Engineer: The target is a type II secretion system protein GspB C-terminal domain-containing protein from Pseudomonadota: MRFSDLPVEVQVEIPKLQITVHAYSPVPKERLVGINDLLLREGGSVSPDLKLEQITPDGMVMTYKGYRFRRGVR

The starting antibody Fv, numbered sequentially along its heavy chain (HC) and light chain (LC), is: VH: EVQLQQPGPVLVKPGPSVKISCKASGFTFTERDMHWVKQSHGKSLEWIGLVDPSNGLTYYNQQFKGKATLTVDTSSSTAYMDLNSLTSEDSAVYYCTRRVSLKTYRYVWGTGTTVTVSS VL: QIVLTQSPALMAASPGEKVTITCSVSSSIDSDYLHWYQQKSETSPKPWIYGTSNLASGVPVRFSGSGSGTSYSLTISSMEAEDAATYYCQQTYTMPWTFGGGTKLEIK

Here is the predicted structure of the unmutated complex.
């Protein structure tokens, strides 16, 4: 689901996400995303409740308190 | 209260390397990336790159790949920048900087370290 | 990479004069990630305005910032002698971070 599809009360809890770099590769170990001044690989966390699950060619998949959503680069 | 402390001026000879520290206090060291910036005398600022203190991952401006190496020591809440193969073009003031928290877009800046490379 | 172009590169203003310095951004960015620094001769750059319009601690209220998208400005409502400095804009929206070339503001 997209971020905008999340319940409104969930959306207001998620901080604004700045994507500073997005590097995709078919090789998972080479994937990298910069989010809110943090460099993350798949499985990394922006905060205790907000995790980067997957890096995709055009964005990423994140989870927040059991909600799974998609995010573009911009 | 949040602070990034850097050493005072250093004078070095061409050829070897120099390592500059940036000690963080007043916030959780591993929470945000540490960025480094160069300012040559009378010129604008150039972003060198960043290091994620939680995992040691780095991302460099292409212009500084091979020149700068960014590391962290989480036990001392200190970030380091190592400049190798020093030339006069490396003479500059070097700053560390990081975001204060997720709730603000404000960055805190280090005190700056002047590096002078002279023969 | 995002290019920041400041205008003018050099200007002078008399005490009491309104000053406007501009920062043109090569592609649209979120205004939360556009910042300004003041640097005086022989000193470190000081954070001055962050997120386009928020004054850093200790910055006089005669300073203001505005803008969105590709066009940003720093304004001094009434020039004072201590405002003579070089001003830089910066974006932290995407990496590499980039800075404007600076605007040197002198007092007449």
């Amino acid at each position: 689901m997209r971020f905008s599809d999340l319940p409104v009360e969930v959306q207001v809890e998620i901080p604004k996400l700045q994507i500073t770099v997005h590097a995709y590769s078919p090789v998972p170990k080479e994937r990298l995303v910069g989010i809110n001044d943090l460099l993350l690989r798949e499985g990394g966390s922006v905060s205790p409740d907000l995790k980067l699950e997957q890096i995709t060619p055009d964005g990423m998949v994140m989870t927040y308190k059991g909600y799974r959503f998609r995010r573009g680069v911009r | 209260e949040v602070q990034l402390q850097q050493p005072g001026p250093v004078l070095v000879k061409p050829g070897p390397s120099v390592k500059i520290s940036c000690k963080a206090s007043g916030f959780t060291f591993t929470e945000r990336d540490m960025h480094w910036v160069k300012q040559s005398h009378g010129k604008s600022l150039e972003w060198i790159g960043l290091v994620d203190p939680s995992n040691g991952l780095t991302y460099y401006n292409q212009q500084f790949k091979g020149k700068a190496t960014l590391t962290v020591d989480t036990s001392s809440s200190t970030a380091y920048m190592d400049l190798n193969s020093l030339t006069s073009e490396d003479s500059a003031v070097y700053y560390c900087t990081r975001r204060v928290s997720l709730k603000t877009y404000r960055y805190v800046w280090g005190t700056g370290t002047t590096v002078t490379v002279s023969s | 990479q995002i290019v920041l172009t400041q205008s003018p590169a050099l200007m002078a203003a008399s005490p009491g004069e309104k000053v406007t310095i501009t920062c043109s951004v090569s592609s649209s960015i979120d205004s939360d990630y556009l910042h300004w620094y003041q640097q005086k001769s022989e000193t470190s750059p000081k954070p001055w305005i962050y997120g386009t319009s928020n004054l850093a601690s200790g910055v006089p209220v005669r300073f203001s910032g505005s803008g969105s998208g590709t066009s940003y400005s720093l304004t001094i409502s009434s020039m004072e002698a201590e405002d003579a400095a070089t001003y830089y804009c910066q974006q932290t929206y995407t990496m590499p971070w980039t800075f404007g070339g600076g605007t040197k503001l002198e007092i007449k």

Analyst: Every structure and binding effect here is inferred by computation rather than measured.

Engineer: The first round is HC R32->L, in CDR-H1. What happens?

Analyst: It comes out level in the prediction, so the starting design remains the template for the next mutation. The arginine only grazes target N36, D37 and L38, whereas leucine rests against D37. Meanwhile HC R99 loses its salt bridge to that aspartate, so gain and loss may cancel.

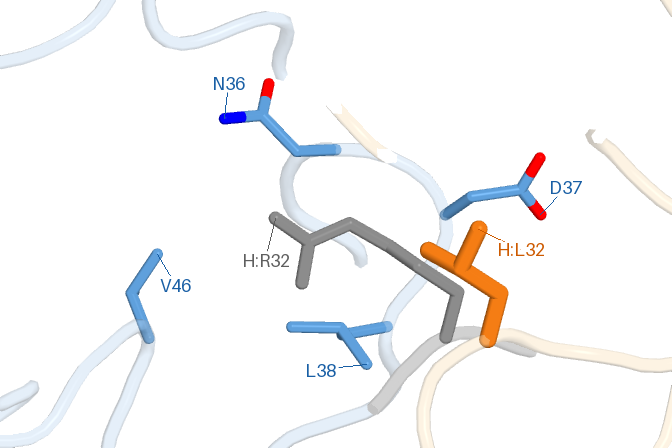
HC R32->L, with the old side chain gray, the new one orange, and target N36, D37, L38 and V46 blue. Only one of the repeated predictions is pictured each time, with dashes for its possible hydrogen bonds; only those that persist from model to model count as bonds in the text.

Engineer: What about HC L57->A + HC Y107->S?

Analyst: That is less likely to bind, by the model. In the template, HC L57 lies against target L39 and R41, and HC Y107 hydrogen-bonds to target D37. Shorter side chains plausibly give up those contacts, but the variant cannot be placed reliably, and neither mutation can be singled out.

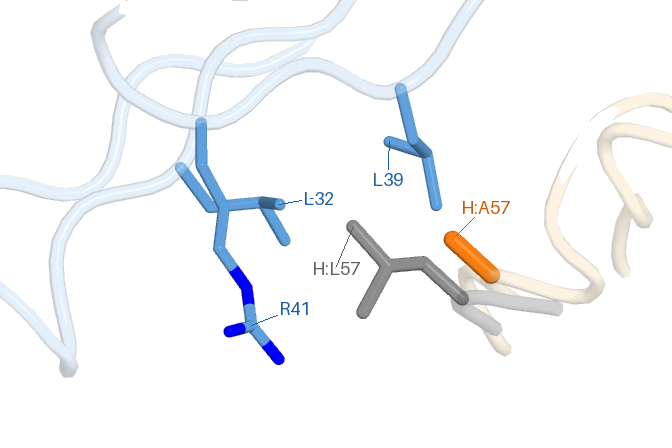
HC L57->A, overlaid on the template's pose, with target L32, L39 and R41.

Engineer: And HC D33->Y?

Analyst: It comes out far ahead in the prediction and becomes the template. The aspartate contacts target D37 and L38. Tyrosine keeps both, reaches target L39 and hydrogen-bonds to target T20. The pose shifts, bringing HC D52 against target L38 and L39, and HC Y59 against target L32, while HC R99 and HC Y107 lose their bonds to target D37. Covering the leucines may help, as may removing a negative charge beside the target's aspartate.

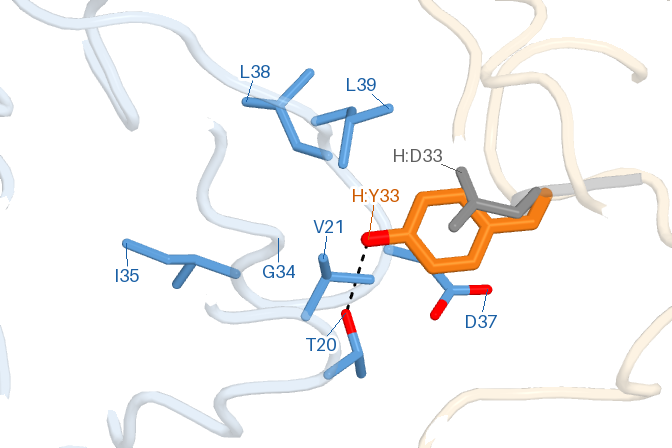
HC D33->Y, with the old binder overlaid on the new pose, near target T20, D37, L38 and L39.

Engineer: How does HC Y33->T + HC S54->G fare?

Analyst: By the model it is more likely to bind, and both mutations carry forward. Threonine gives up the ring's reach to target T20 and L39, but hydrogen-bonds to target D37 and touches L38. Glycine loses the serine's faint contact with target L38. Salt bridges appear from HC R32 to target D37 and from LC D30 to target K16. A ring is evidently unnecessary here, though the credit belongs to the pair.

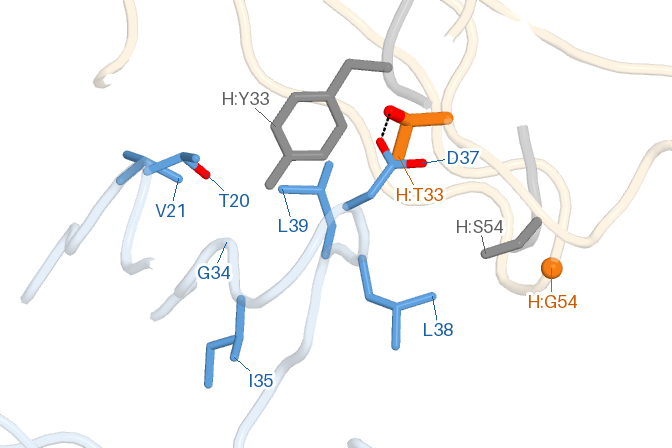
HC Y33->T + HC S54->G, with target T20, D37, L38 and L39.

Engineer: The next round is HC T33->F + HC D52->L.

Analyst: That falls far behind in the prediction. HC T33 hydrogen-bonds to target D37, and HC D52 to the backbone of target L39. Neither hydrophobic side chain can make such a bond, which is a possible cause, but there is no dependable structure to check.

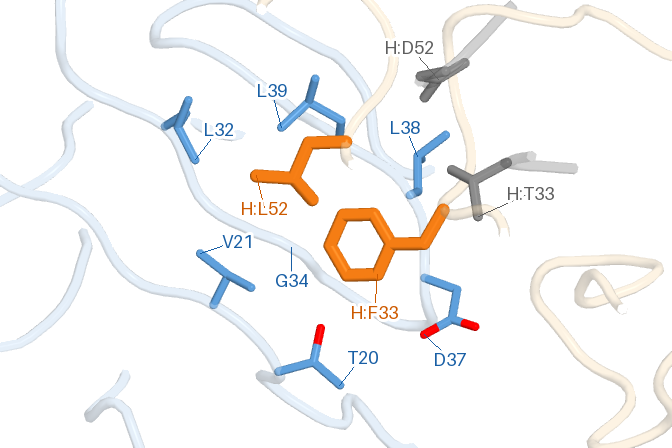
HC T33->F + HC D52->L, with target T20, D37, L38 and L39.

Engineer: What does HC D52->I do alone?

Analyst: Binding becomes far less likely, by the model, and no clear pose emerges. Isoleucine could in principle sit against target L39, but cannot accept a hydrogen bond from its backbone as aspartate does. This suggests that the strand needs a polar partner here, despite its greasy side chains.

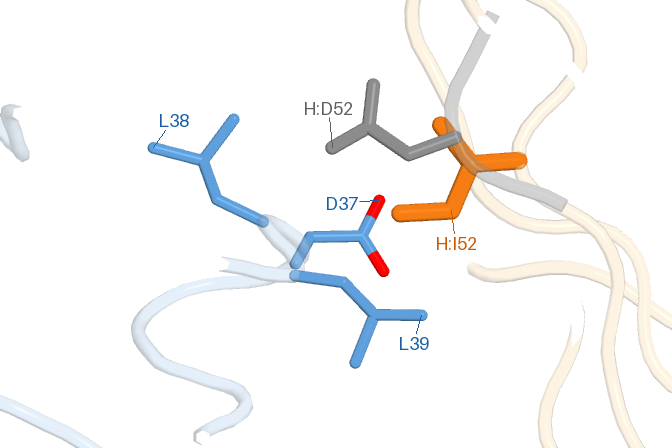
HC D52->I, with target D37, L38 and L39.

Engineer: And HC G54->K + LC M95->Y?

Analyst: The pair comes out ahead in the prediction and is the new template. LC Y95 keeps the methionine's backbone hydrogen bond and packing with target T20, and extends onto target V21. Lysine only brushes target L38, where glycine has no stable contact. A broad ring covering the valine is a plausible explanation, but neither mutation is tried alone.

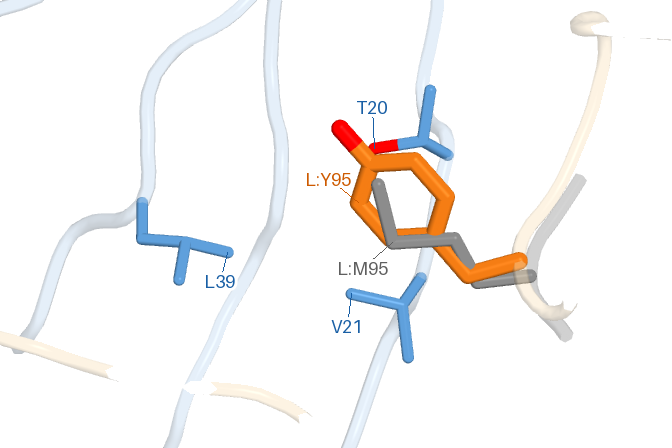
LC M95->Y, with target T20, V21 and L39.

Engineer: What about HC T33->S?

Analyst: The prediction is essentially unchanged, and threonine stays. Serine also hydrogen-bonds to target D37 and sits against it, while HC R32 trades its salt bridge for other contacts with target N36, D37 and L38. Threonine's methyl group seems dispensable.

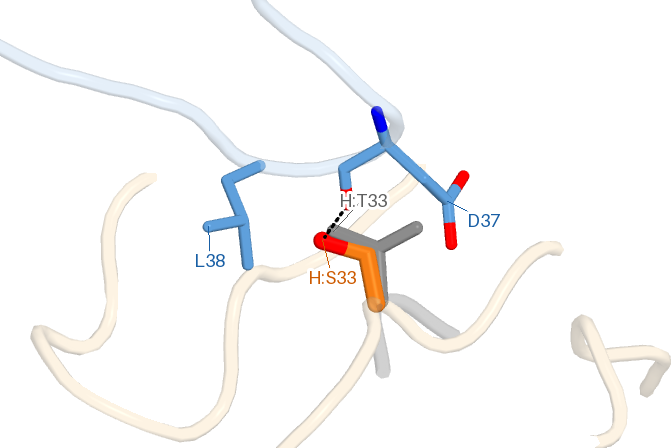
HC T33->S, with target D37 and L38.

Engineer: And the same exchange in CDR-L3, LC T92->S?

Analyst: It is about as likely to bind, by the model, so the template holds. Either residue hydrogen-bonds to target Q18 through its own backbone, which probably explains the tolerance.

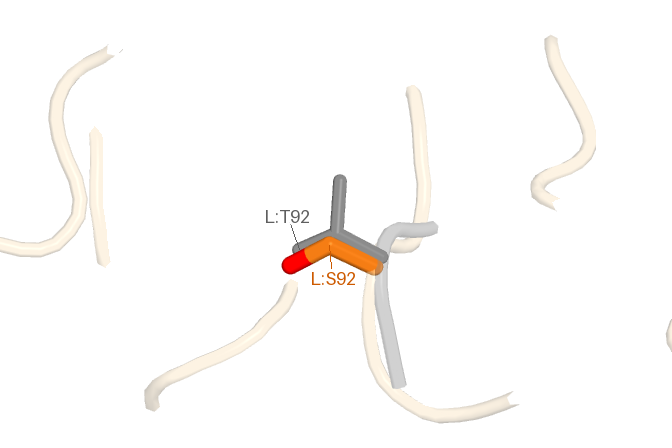
LC T92->S, with no target residue near enough to draw.

Engineer: How about HC L50->Y + LC D30->Q?

Analyst: The prediction puts it far behind. HC L50 nestles against target L39, and LC D30 forms a salt bridge with target K16. Tyrosine may crowd the first site and glutamine removes the charge at the second, but the variant's placement is too uncertain to confirm either cause.

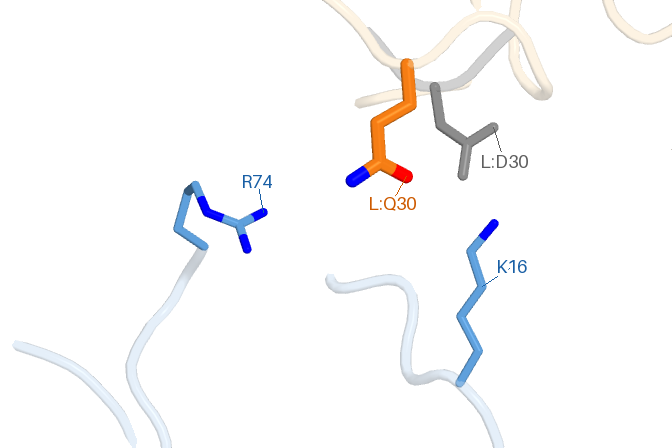
LC D30->Q, overlaid on the template's pose, with target K16 and R74.

Engineer: What comes of HC E31->K + HC T33->N?

Analyst: By the model, that is much less likely to bind. HC position 31 stays peripheral, skimming target L38 instead of D37. Asparagine loses the threonine's hydrogen bonds to target D37, and CDR-H2 loses contact with target L32 and L40. Polarity alone may be insufficient at HC 33, though the nearby charge reversal could contribute.

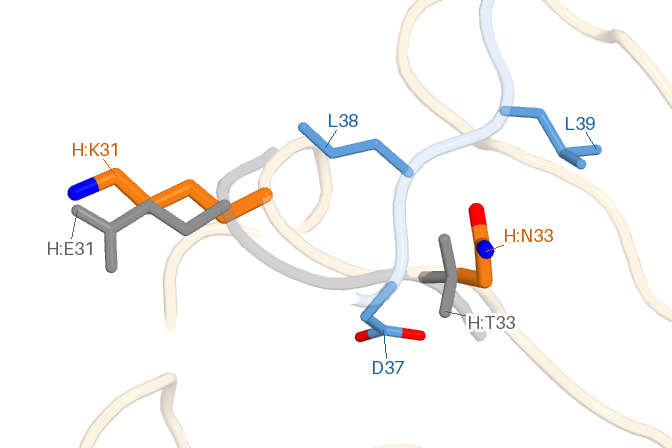
HC E31->K + HC T33->N, with target D37, L38 and L39.

Engineer: Next is LC Y93->W.

Analyst: It ties with the template in the prediction and is not kept. The backbone hydrogen bond to target Q18 persists, and the larger ring adds contact with that glutamine, to no evident benefit.

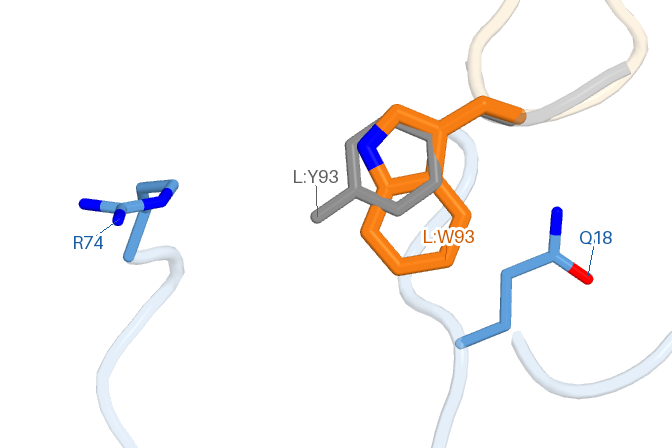
LC Y93->W, with target Q18 and R74.

Engineer: And LC Y93->L?

Analyst: Binding is about equally likely, by the model, and tyrosine stays. Leucine makes the same backbone bond to target Q18, so this position seems to need no aromatic ring.

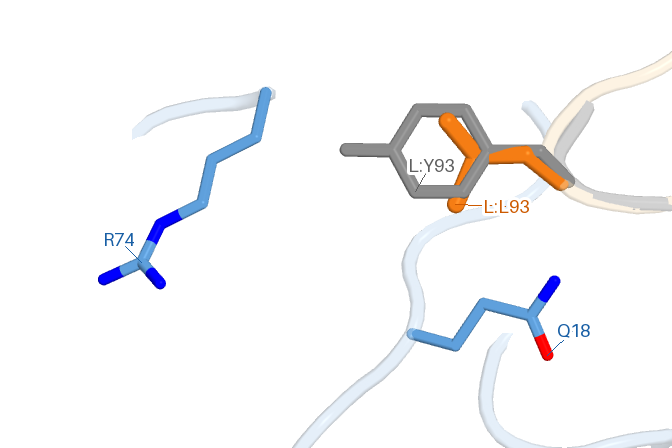
LC Y93->L, with target Q18 and R74.

Engineer: What does HC Y59->V + HC R99->T do?

Analyst: It comes out far behind in the prediction. The tyrosine spans target V21 and L32, whereas the shorter valine meets target L39 instead. HC 99 has only marginal contact before and after. HC R32 also loses its salt bridge to target D37, and HC L57 leaves target L40. Uncovering the hydrophobic patch may be costly, but an indirect role for HC R99 remains possible.

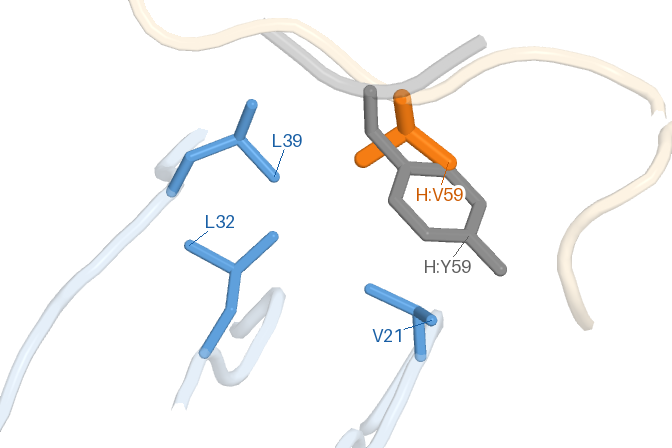
HC Y59->V, with target V21, L32 and L39.

Engineer: And HC L50->K + LC Y95->H?

Analyst: The model makes this far less likely to bind. Lysine still lies against target L39, but places a charge beside a hydrophobic side chain. Histidine keeps the backbone bond to target T20 but loses target V21. Either change could be responsible.

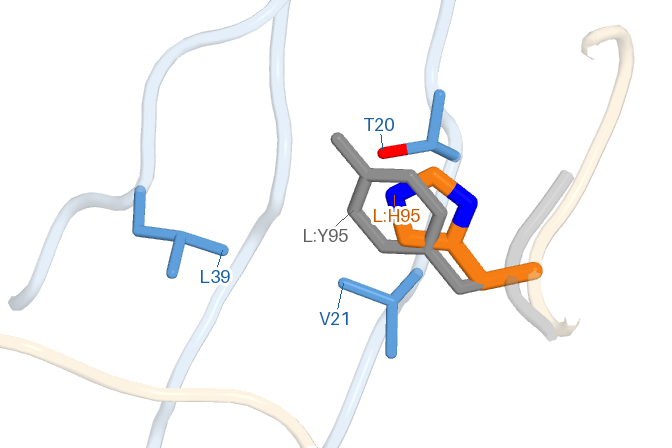
LC Y95->H, with target T20, V21 and L39.

Engineer: How does HC T58->R + HC Y59->W compare?

Analyst: It is neither ahead nor behind in the prediction, so the template stands. Both residues at HC 58 hardly reach target L32 and L39. Tryptophan keeps target V21 and exchanges L32 for A23, suggesting that another large aromatic can serve here.

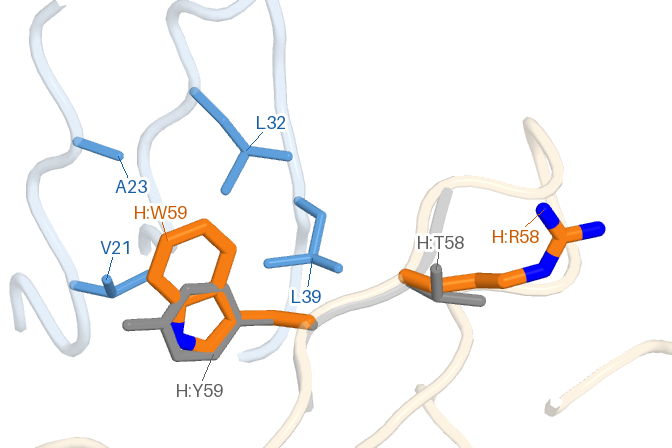
HC T58->R + HC Y59->W, with target V21, A23, L32 and L39.

Engineer: What about HC D52->I + LC D32->W?

Analyst: That lands far behind in the prediction, without a trustworthy pose. The replaced aspartates bond to the backbone of target L39 and the charge of target K16, respectively. HC D52->I is already far behind alone, so this says little about LC D32.

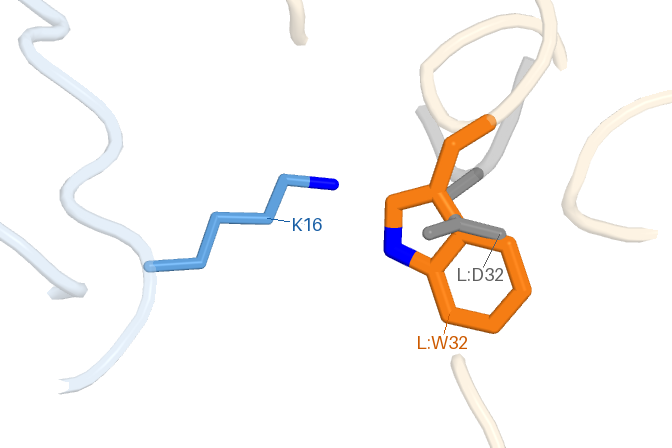
LC D32->W, overlaid on the template's pose, with target K16.

Engineer: Which design is best overall?

Analyst: The one carrying HC D33->T + HC S54->K + LC M95->Y. By the model, it is far more likely to bind than the start, and its interface is predicted with confidence.

Its sequence is: VH: EVQLQQPGPVLVKPGPSVKISCKASGFTFTERTMHWVKQSHGKSLEWIGLVDPKNGLTYYNQQFKGKATLTVDTSSSTAYMDLNSLTSEDSAVYYCTRRVSLKTYRYVWGTGTTVTVSS VL: QIVLTQSPALMAASPGEKVTITCSVSSSIDSDYLHWYQQKSETSPKPWIYGTSNLASGVPVRFSGSGSGTSYSLTISSMEAEDAATYYCQQTYTYPWTFGGGTKLEIK

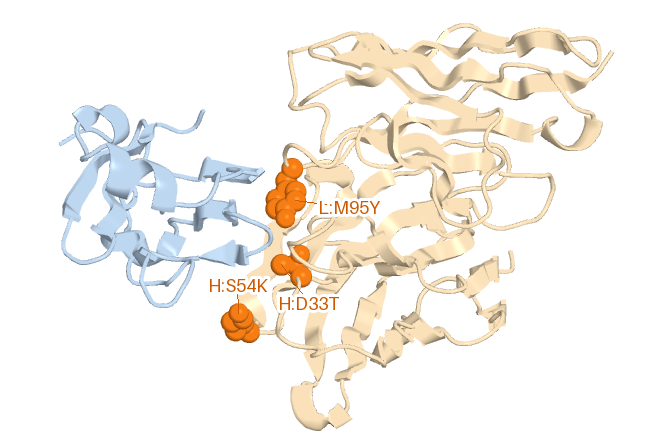
The final complex, with the target pale blue, the binder pale orange, and side chains that differ from the start as orange spheres.

Engineer: What does this target want from a binder?

Analyst: The predictions favor hydrophobic cover for target V21, L32 and L39: leucines at HC 50 and 57, a large aromatic at HC 59, and tyrosine at LC 95. Those preferences all come from paired mutations, so each is tentative.

They also favor specific polar partners: aspartate at HC 52 for the backbone of target L39, and threonine or serine at HC 33 for target D37, although tyrosine there also beats aspartate. LC D30 and D32 complement target K16, but their separate value is untested. LC 92 and 93 hold target Q18 through their backbones and tolerate the replacements tried.

The predictions argue against a hydrophobic residue at HC 52 or aspartate at HC 33 and, less certainly, against asparagine at HC 33, bulk or charge at HC 50, and smaller side chains over the hydrophobic patch.